Changes to a minibinder for ribosome hibernation promoting factor

The target was ribosome hibernation promoting factor from Thermotogota.

Target sequence: MDFDIYAKDLTVTEAMENHLEKKLSKAFKIFPEDRFIAMDVRISKVRQFFKVELTAHLSGFVVRVEEKGNDFYLVVDALANVFERRLKKYKDRSNVKRRASVREVADSLSGNDNDYEEDEEGLTISRKKRFSIKPMTLEEAVLQMEMLGHNFFVFRNADTDEINVLYTRKNSSLGLIEMEE

Starting binder sequence: HLPPEELNDLYYERADRAVDLMSGSLAEVEEGKRMVQDFIRDNPGLTEMQRAFLNVLIIALERFIRRRQ

Modelled complex:
């Protein structure tokens, strides 16, 4: 499993890479390594302040976590802990539900890539892509929002075939906006 | 200028109010849109995720304005 490590405005040392790989590889205790399609790490530093972001693409879903602080090694330790916690949460929810439902959420988010370009005579659009997105249930949307670490999520509701906006409220409750026709 | 904790509380209050106004009259939906736009403009300390959600609320409010016209 290769980790794609990108850094802005700093040189990534072998010690830093080894620490990242050691800590993030602990996730393989939760899901086998062959479930991981890509693990992208982005590191940035402004003065003495580090920000480390992990985007992990697994078969069927995406997890994104980030941490920041003054000590790169402590930041990575915290990042790994949050990452493992989210993977365990996803795994526990998969065990409660049929695995086909979880796979449908991931397929819906991926979509199919249909590439076309519009006529230049009346438009300035230089590139346009269209994706076919399967609807998902509210329960599936909640899970995906949590796995991404987002505070809102826009999706097509499988029960109503309408666009919904899911969002976090204060004290961890959730809100739902239904975009009626 | 607001401390981060106070700004975060205000963010939740403003988002909830905007959503509440979406089901109201045309005037109420227009009030909601102006309120969110002003909140974004007046509070550069909002996080990127907070600002992104507030912009989604503006899009939703604009859609509801068009449906009432």
């Amino acid at each position: 499993m290769d980790f794609d490590i990108y850094a802005k405005d700093l040189t990534v040392t072998e010690a830093m890479e080894n620490h990242l790989e050691k800590k993030l590889s602990k996730a393989f205790k939760i899901f086998p390594e062959d479930r991981f399609i890509a693990m992208d790490v982005r590191i940035s530093k402004v003065r003495q302040f580090f920000k480390v972001e992990l985007t992990a693409h697994l078969s069927g879903f995406v997890v994104r976590v980030e941490e920041k602080g003054n000590d790169f090694y402590l930041v990575v330790d915290a990042l790994a802990n949050v990452f493992e916690r989210r993977l365990k949460k996803y795994k526990d929810r998969s065990n409660v539900k049929r695995r086909a439902s979880v796979r449908e959420v991931a397929d819906s988010l991926s979509g199919n890539d249909n590439d076309y370009e519009e006529d230049e005579e009346g438009l300035t659009i230089s590139r346009k892509k269209r994706f076919s997105i399967k609807p998902m249930t509210l329960e599936e949307a909640v899970l995906q929002m949590e796995m991404l670490g987002h505070n809102f999520f826009v999706f097509r509701n499988a029960d109503t075939d309408e666009i919904n906006v899911l969002y976090t409220r204060k004290n961890s409750s959730l809100g739902l906006i239904e975009m009626e026709e | 200028h607001l401390p981060p904790e106070e700004l975060n509380d205000l963010y939740y209050e403003r988002a909830d109010r905007a959503v509440d106004l979406m089901s109201g009259s045309l005037a109420e939906v227009e009030e909601g849109k102006r309120m969110v736009q002003d909140f974004i403009r007046d509070n550069p300390g909002l996080t990127e995720m907070q600002r992104a959600f507030l912009n989604v609320l503006i899009i939703a409010l604009e859609r509801f304005i068009r449906r009432r016209q």

All structures and effects on binding described here were computed, and none was measured in an experiment.

The first mutant combined Y to I at position 11 with L to V at position 57, and was predicted to impair binding severely. In the starting design, Y11 on the binder's first helix hydrogen-bonded to target N151, while L57 on its third helix grazed target I177. Isoleucine cannot make that hydrogen bond, but the mutant could not be placed reliably on the target, and neither change could be blamed separately.

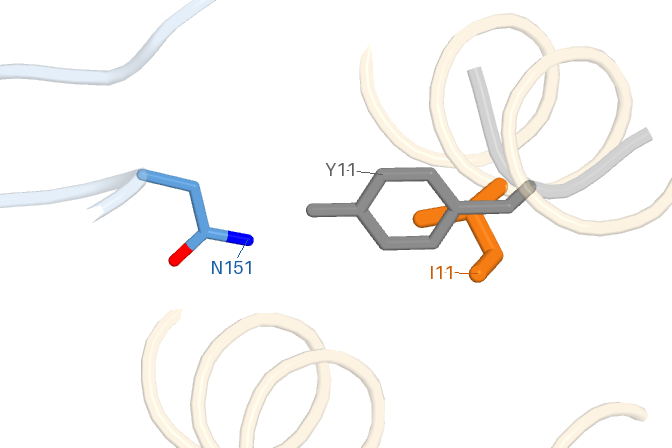
Y to I at position 11, overlaid on the starting pose near target N151, with the old side chain gray, the new one orange and the target blue. Dashes in these pictures mark polar contacts in a single prediction; the text follows the consensus of the predictions, so the two can differ.

Changing D to Q at position 9 and V to M at position 19 greatly impaired predicted binding. Binder D9 had formed a salt bridge with target K170, which the neutral glutamine hardly touched. Methionine kept the valine's contacts with target Y167 and I177, but binder M22 lost its packing on target I177, as did binder A60 on target M179. The missing charge, the added bulk or both may have been responsible.

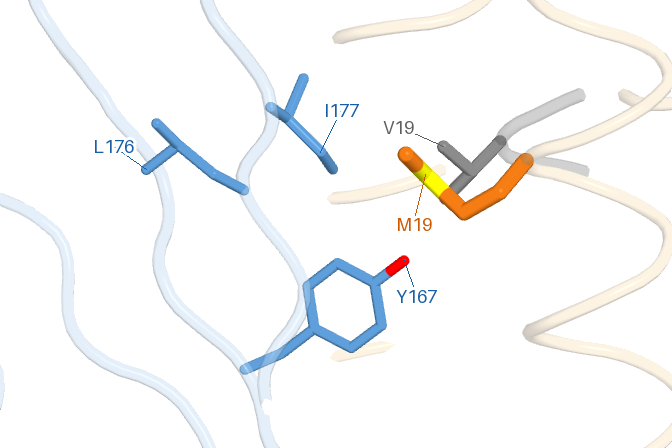
V to M at position 19, beside target Y167, L176 and I177.

A mutant with R to A at position 63 and R to L at position 67 was predicted to bind far more weakly. Near the end of the binder's third helix, R63 had rested on target M179, and R67 had hydrogen-bonded to the backbone of target E180 and E181. Neither replacement held a lasting contact, and binder A60 also came away from M179. Long, positive side chains seemed to suit this acidic tail of the target.

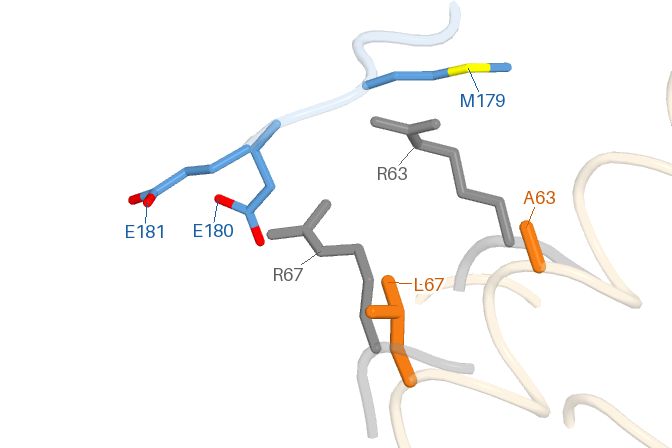
R to A at position 63 and R to L at position 67, with target M179, E180 and E181.

On its own, L to F at position 57 was predicted to impair binding sharply. The leucine had only brushed target I177, and the mutant gave no trustworthy bound arrangement, so contacts did not explain the loss. Possibly the larger ring disturbed the packing of the binder's own helices.

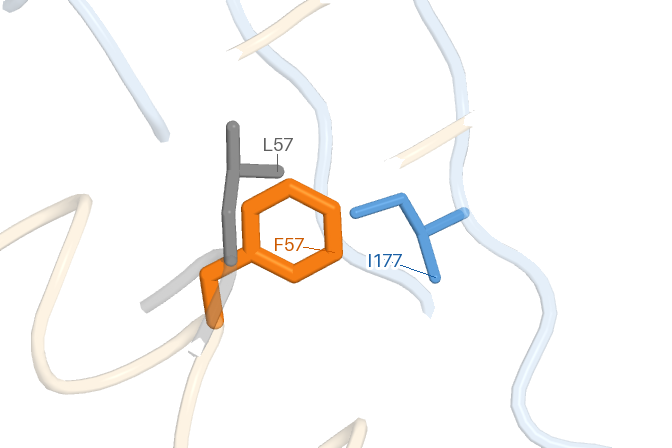
L to F at position 57, near target I177.

M to N at position 49 left predicted binding about the same. The methionine, on the third helix, had lain against target H150, N151 and F152, whereas the asparagine made a backbone hydrogen bond with N151. That bond may have offset the lost packing, or the packing may have counted for little. The starting design remained the current lead.

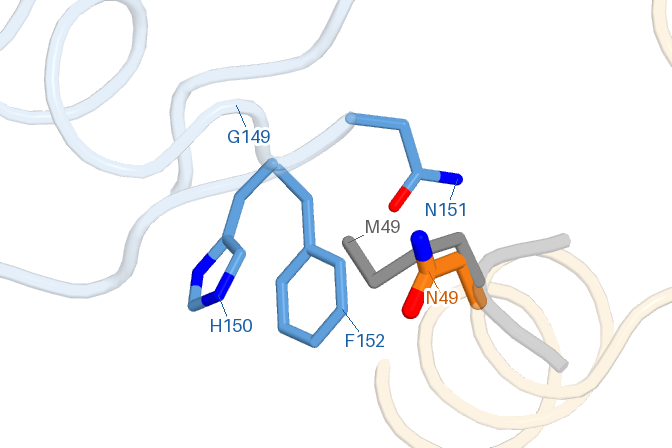
M to N at position 49, with target G149, H150, N151 and F152.

With D to W at position 16, modeled binding was badly impaired. The aspartate on the first helix had formed a salt bridge with target R169. No dependable pose emerged for the mutant, but trading a small, complementary charge for a large neutral ring plausibly cost both attraction and fit.

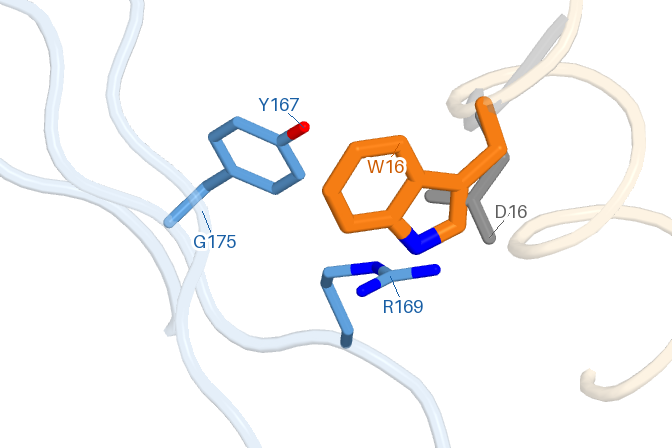
D to W at position 16, overlaid on the earlier pose near target Y167, R169 and G175.

Y to Q at position 12 was also predicted to impair binding greatly. Like the tyrosine, glutamine lay against target R169 and K170, yet the salt bridges to them from binder D16 and D9 both disappeared. D16 instead hydrogen-bonded to the K170 backbone, and binder M49 lost its packing on target N151. The ring may have held the two flexible, basic side chains where the aspartates could reach them.

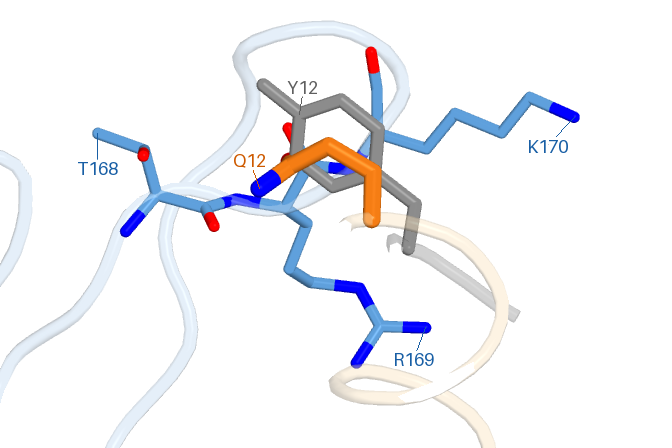
Y to Q at position 12, against target T168, R169 and K170.

The change of M to N at position 22 impaired predicted binding. Methionine had reached from the first helix to target I177, while the shorter, polar asparagine found no steady partner. Binder F53 picked up I177, but binder A60, R63 and R67 lost packing on the target's tail at M179 and E180. A nonpolar side chain here probably helped seat this end of the interface.

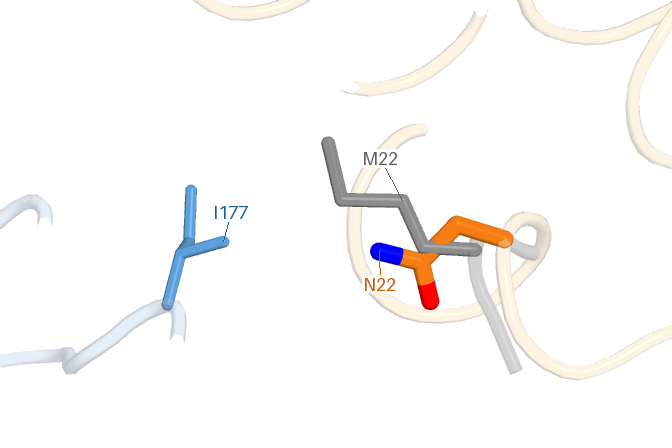
M to N at position 22, near target I177.

Changing R to A at both positions 63 and 67 was predicted to impair binding heavily. Neither alanine maintained the arginines' contacts with target M179, E180 and E181, and no contact was lost elsewhere. This pointed to the arginines themselves as useful, without showing which mattered more.

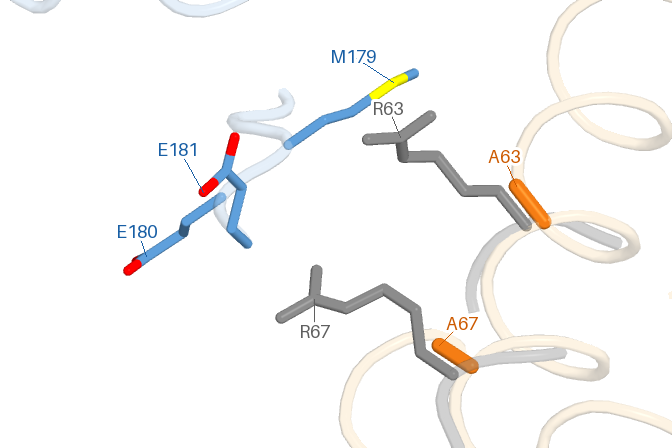
R to A at positions 63 and 67, alongside target M179, E180 and E181.

For V to N at position 56, the prediction was much weaker binding. The valine on the third helix had sat against F152 and V165, two nonpolar residues on the target's strands. Asparagine kept only F152, and binder M49 exchanged its own packing on that ring for a backbone hydrogen bond with target N151. A short amide probably covered this hydrophobic patch poorly.

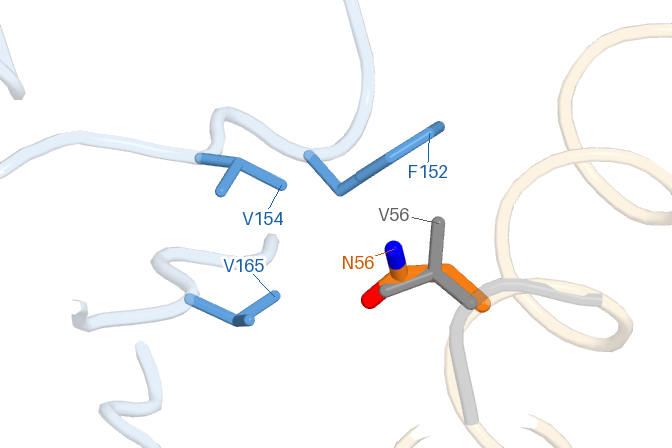
V to N at position 56, facing target F152, V154 and V165.

Together, M to I at position 49 and A to V at position 60 were predicted to impair binding. The branched isoleucine retained target N151 but gave up H150 and F152. Valine met target M179 as alanine had, although binder R63 no longer did. The loss could not be assigned to either change alone.

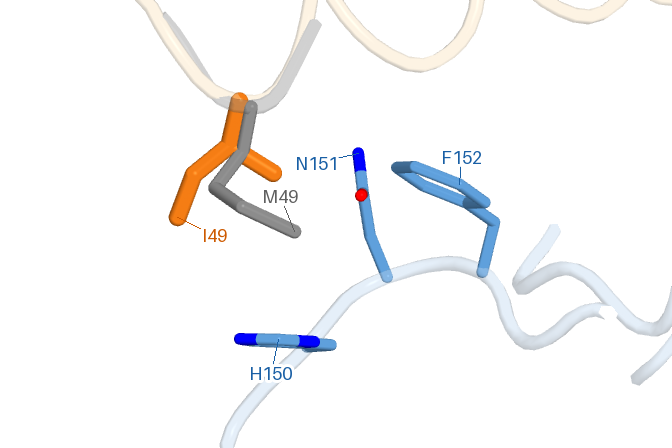
M to I at position 49, beside target H150, N151 and F152.

Y to E at position 12 strongly impaired computed binding. Glutamate still lay against target K170, but lost the tyrosine's contact with target R169 and formed a salt bridge with neither. Taken with the glutamine mutant, this suggested that a broad aromatic surface was worth more here than another negative charge.

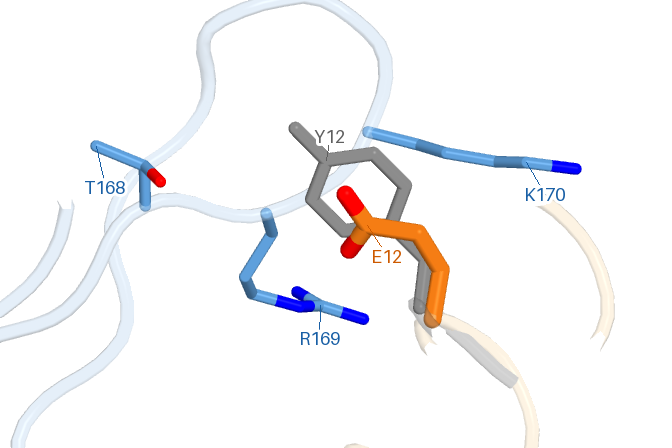
Y to E at position 12, with target T168, R169 and K170.

A mutant carrying V to Y at position 56 was predicted to impair binding. Tyrosine preserved the contacts with target F152 and V165, but binder A52 lost its packing on F152, and binder M49 traded packing on target N151 and F152 for a backbone hydrogen bond. The large ring may have kept the neighboring turns of the helix from settling closely.

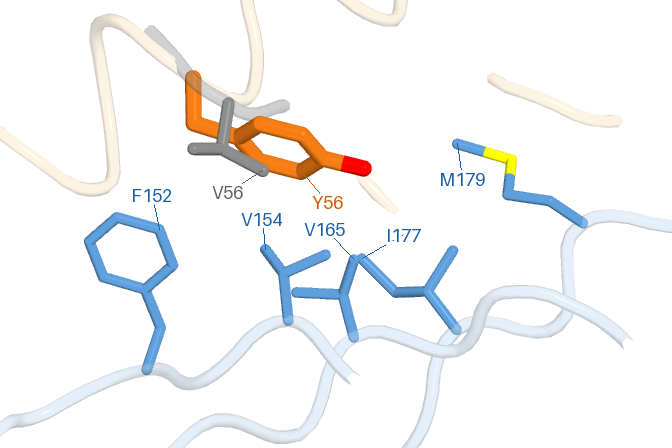
V to Y at position 56, among target F152, V154, V165, I177 and M179.

F to R at position 64 was predicted to improve binding. The phenylalanine on the third helix had only skimmed target E178 and M179, whereas arginine hydrogen-bonded to the E178 backbone. Binder F53 gained packing on target I177, while binder R63 lost it on M179. A long, positive hydrogen-bond donor apparently suited this acidic stretch better than an underused ring. This mutant became the current lead.

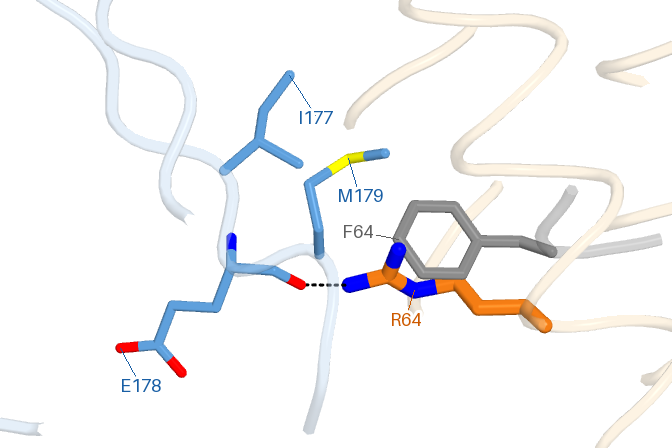
F to R at position 64, next to target I177, E178 and M179.

Made on the current lead, V to E at position 56 impaired predicted binding. Glutamate kept target F152 and V165 and also reached V154, but binder M49 came off F152 and binder F53 came off V165. The added reach probably did not repay the cost of setting a charge against nonpolar residues.

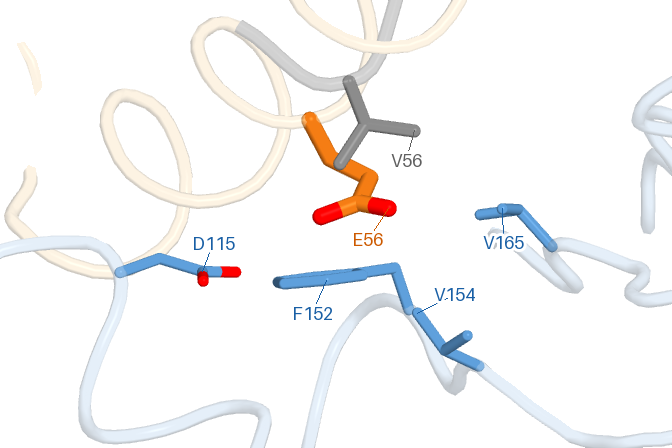
V to E at position 56, with target D115, F152, V154 and V165.

D to E at position 9 made no appreciable difference to predicted binding. The longer glutamate preserved the salt bridge with target K170 and added some packing against it, suggesting that either length of acid would serve. The change was not carried forward.

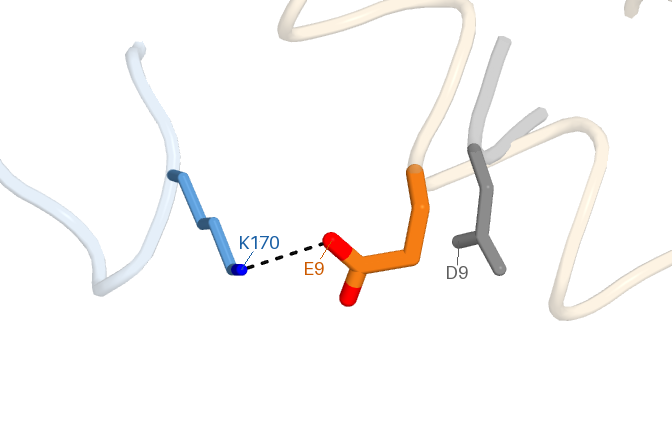
D to E at position 9, opposite target K170.

After I to L at position 40, modeled binding was essentially unchanged. This position lay on the binder's second helix, and neither side chain made a persistent contact with the target, which fitted a neutral result for so conservative a swap. The current lead kept its isoleucine.

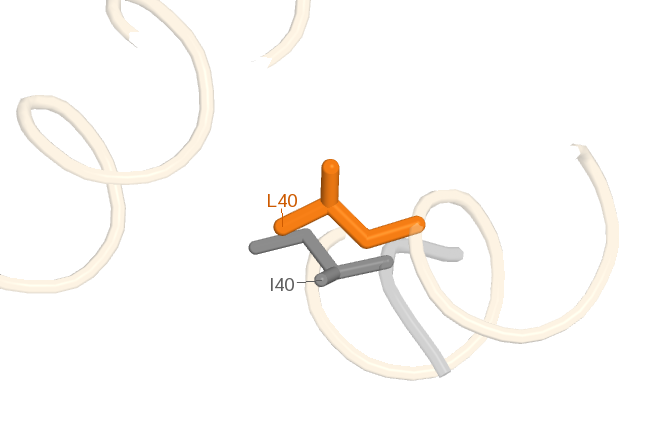
I to L at position 40, with no target residue near enough to be drawn.

Pairing A to V at position 60 with R to K at position 67 was predicted to improve binding. Valine kept the alanine's contact with target M179 and extended to target I177. Lysine only grazed target E181, losing the arginine's hydrogen bond to its backbone, but binder R64 and R68 both gained salt bridges to E181, and binder R63 returned to M179. Fuller nonpolar packing and rearranged charge pairs may both have helped, although neither change was tested alone. Both were kept.

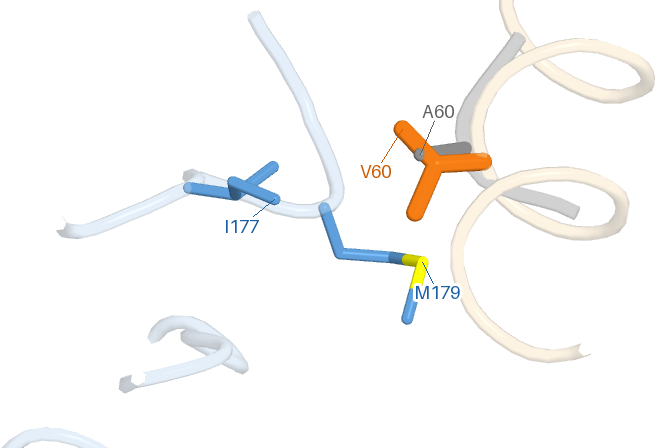
A to V at position 60, against target I177 and M179.

The best design thus carried A to V at position 60, F to R at position 64 and R to K at position 67. It was predicted to bind far better than the starting design, and its interface was modeled with confidence.

Final binder sequence: HLPPEELNDLYYERADRAVDLMSGSLAEVEEGKRMVQDFIRDNPGLTEMQRAFLNVLIIVLERRIRKRQ

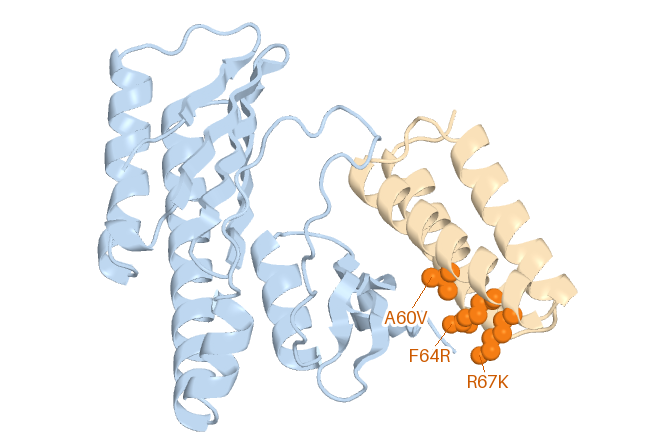
The whole final complex, with the target pale blue, the binder pale orange and the side chains that differ from the start as orange spheres.

The predictions favored a binder with a nonpolar center and oppositely charged flanks. Facing target R169 and K170, they favored acids at binder positions 9 and 16 with a tyrosine between them at 12. Aspartate or glutamate served at 9, whereas tryptophan at 16 and glutamine or glutamate at 12 were very costly. Binder Y11 kept its hydrogen bond to target N151, though its worth was never isolated.

In the center, binder V19, A52, F53, V56 and V60 covered the surface formed by target F152, V165, Y167, I177 and M179. Compact valine at position 56 was preferred to the polar, charged and bulky alternatives tried. Binder position 49 tolerated asparagine, but position 22 fared better with methionine, and phenylalanine at 57 was one to avoid even though the leucine there scarcely met the target.

At the target's acidic tail, the predictions favored arginines at binder positions 63, 64 and 68, which in the final model formed salt bridges with target E180 and E181 and a hydrogen bond to the E178 backbone. Lysine was acceptable at binder position 67 in that setting, but removing the positive side chains at 63 and 67 together was strongly disfavored.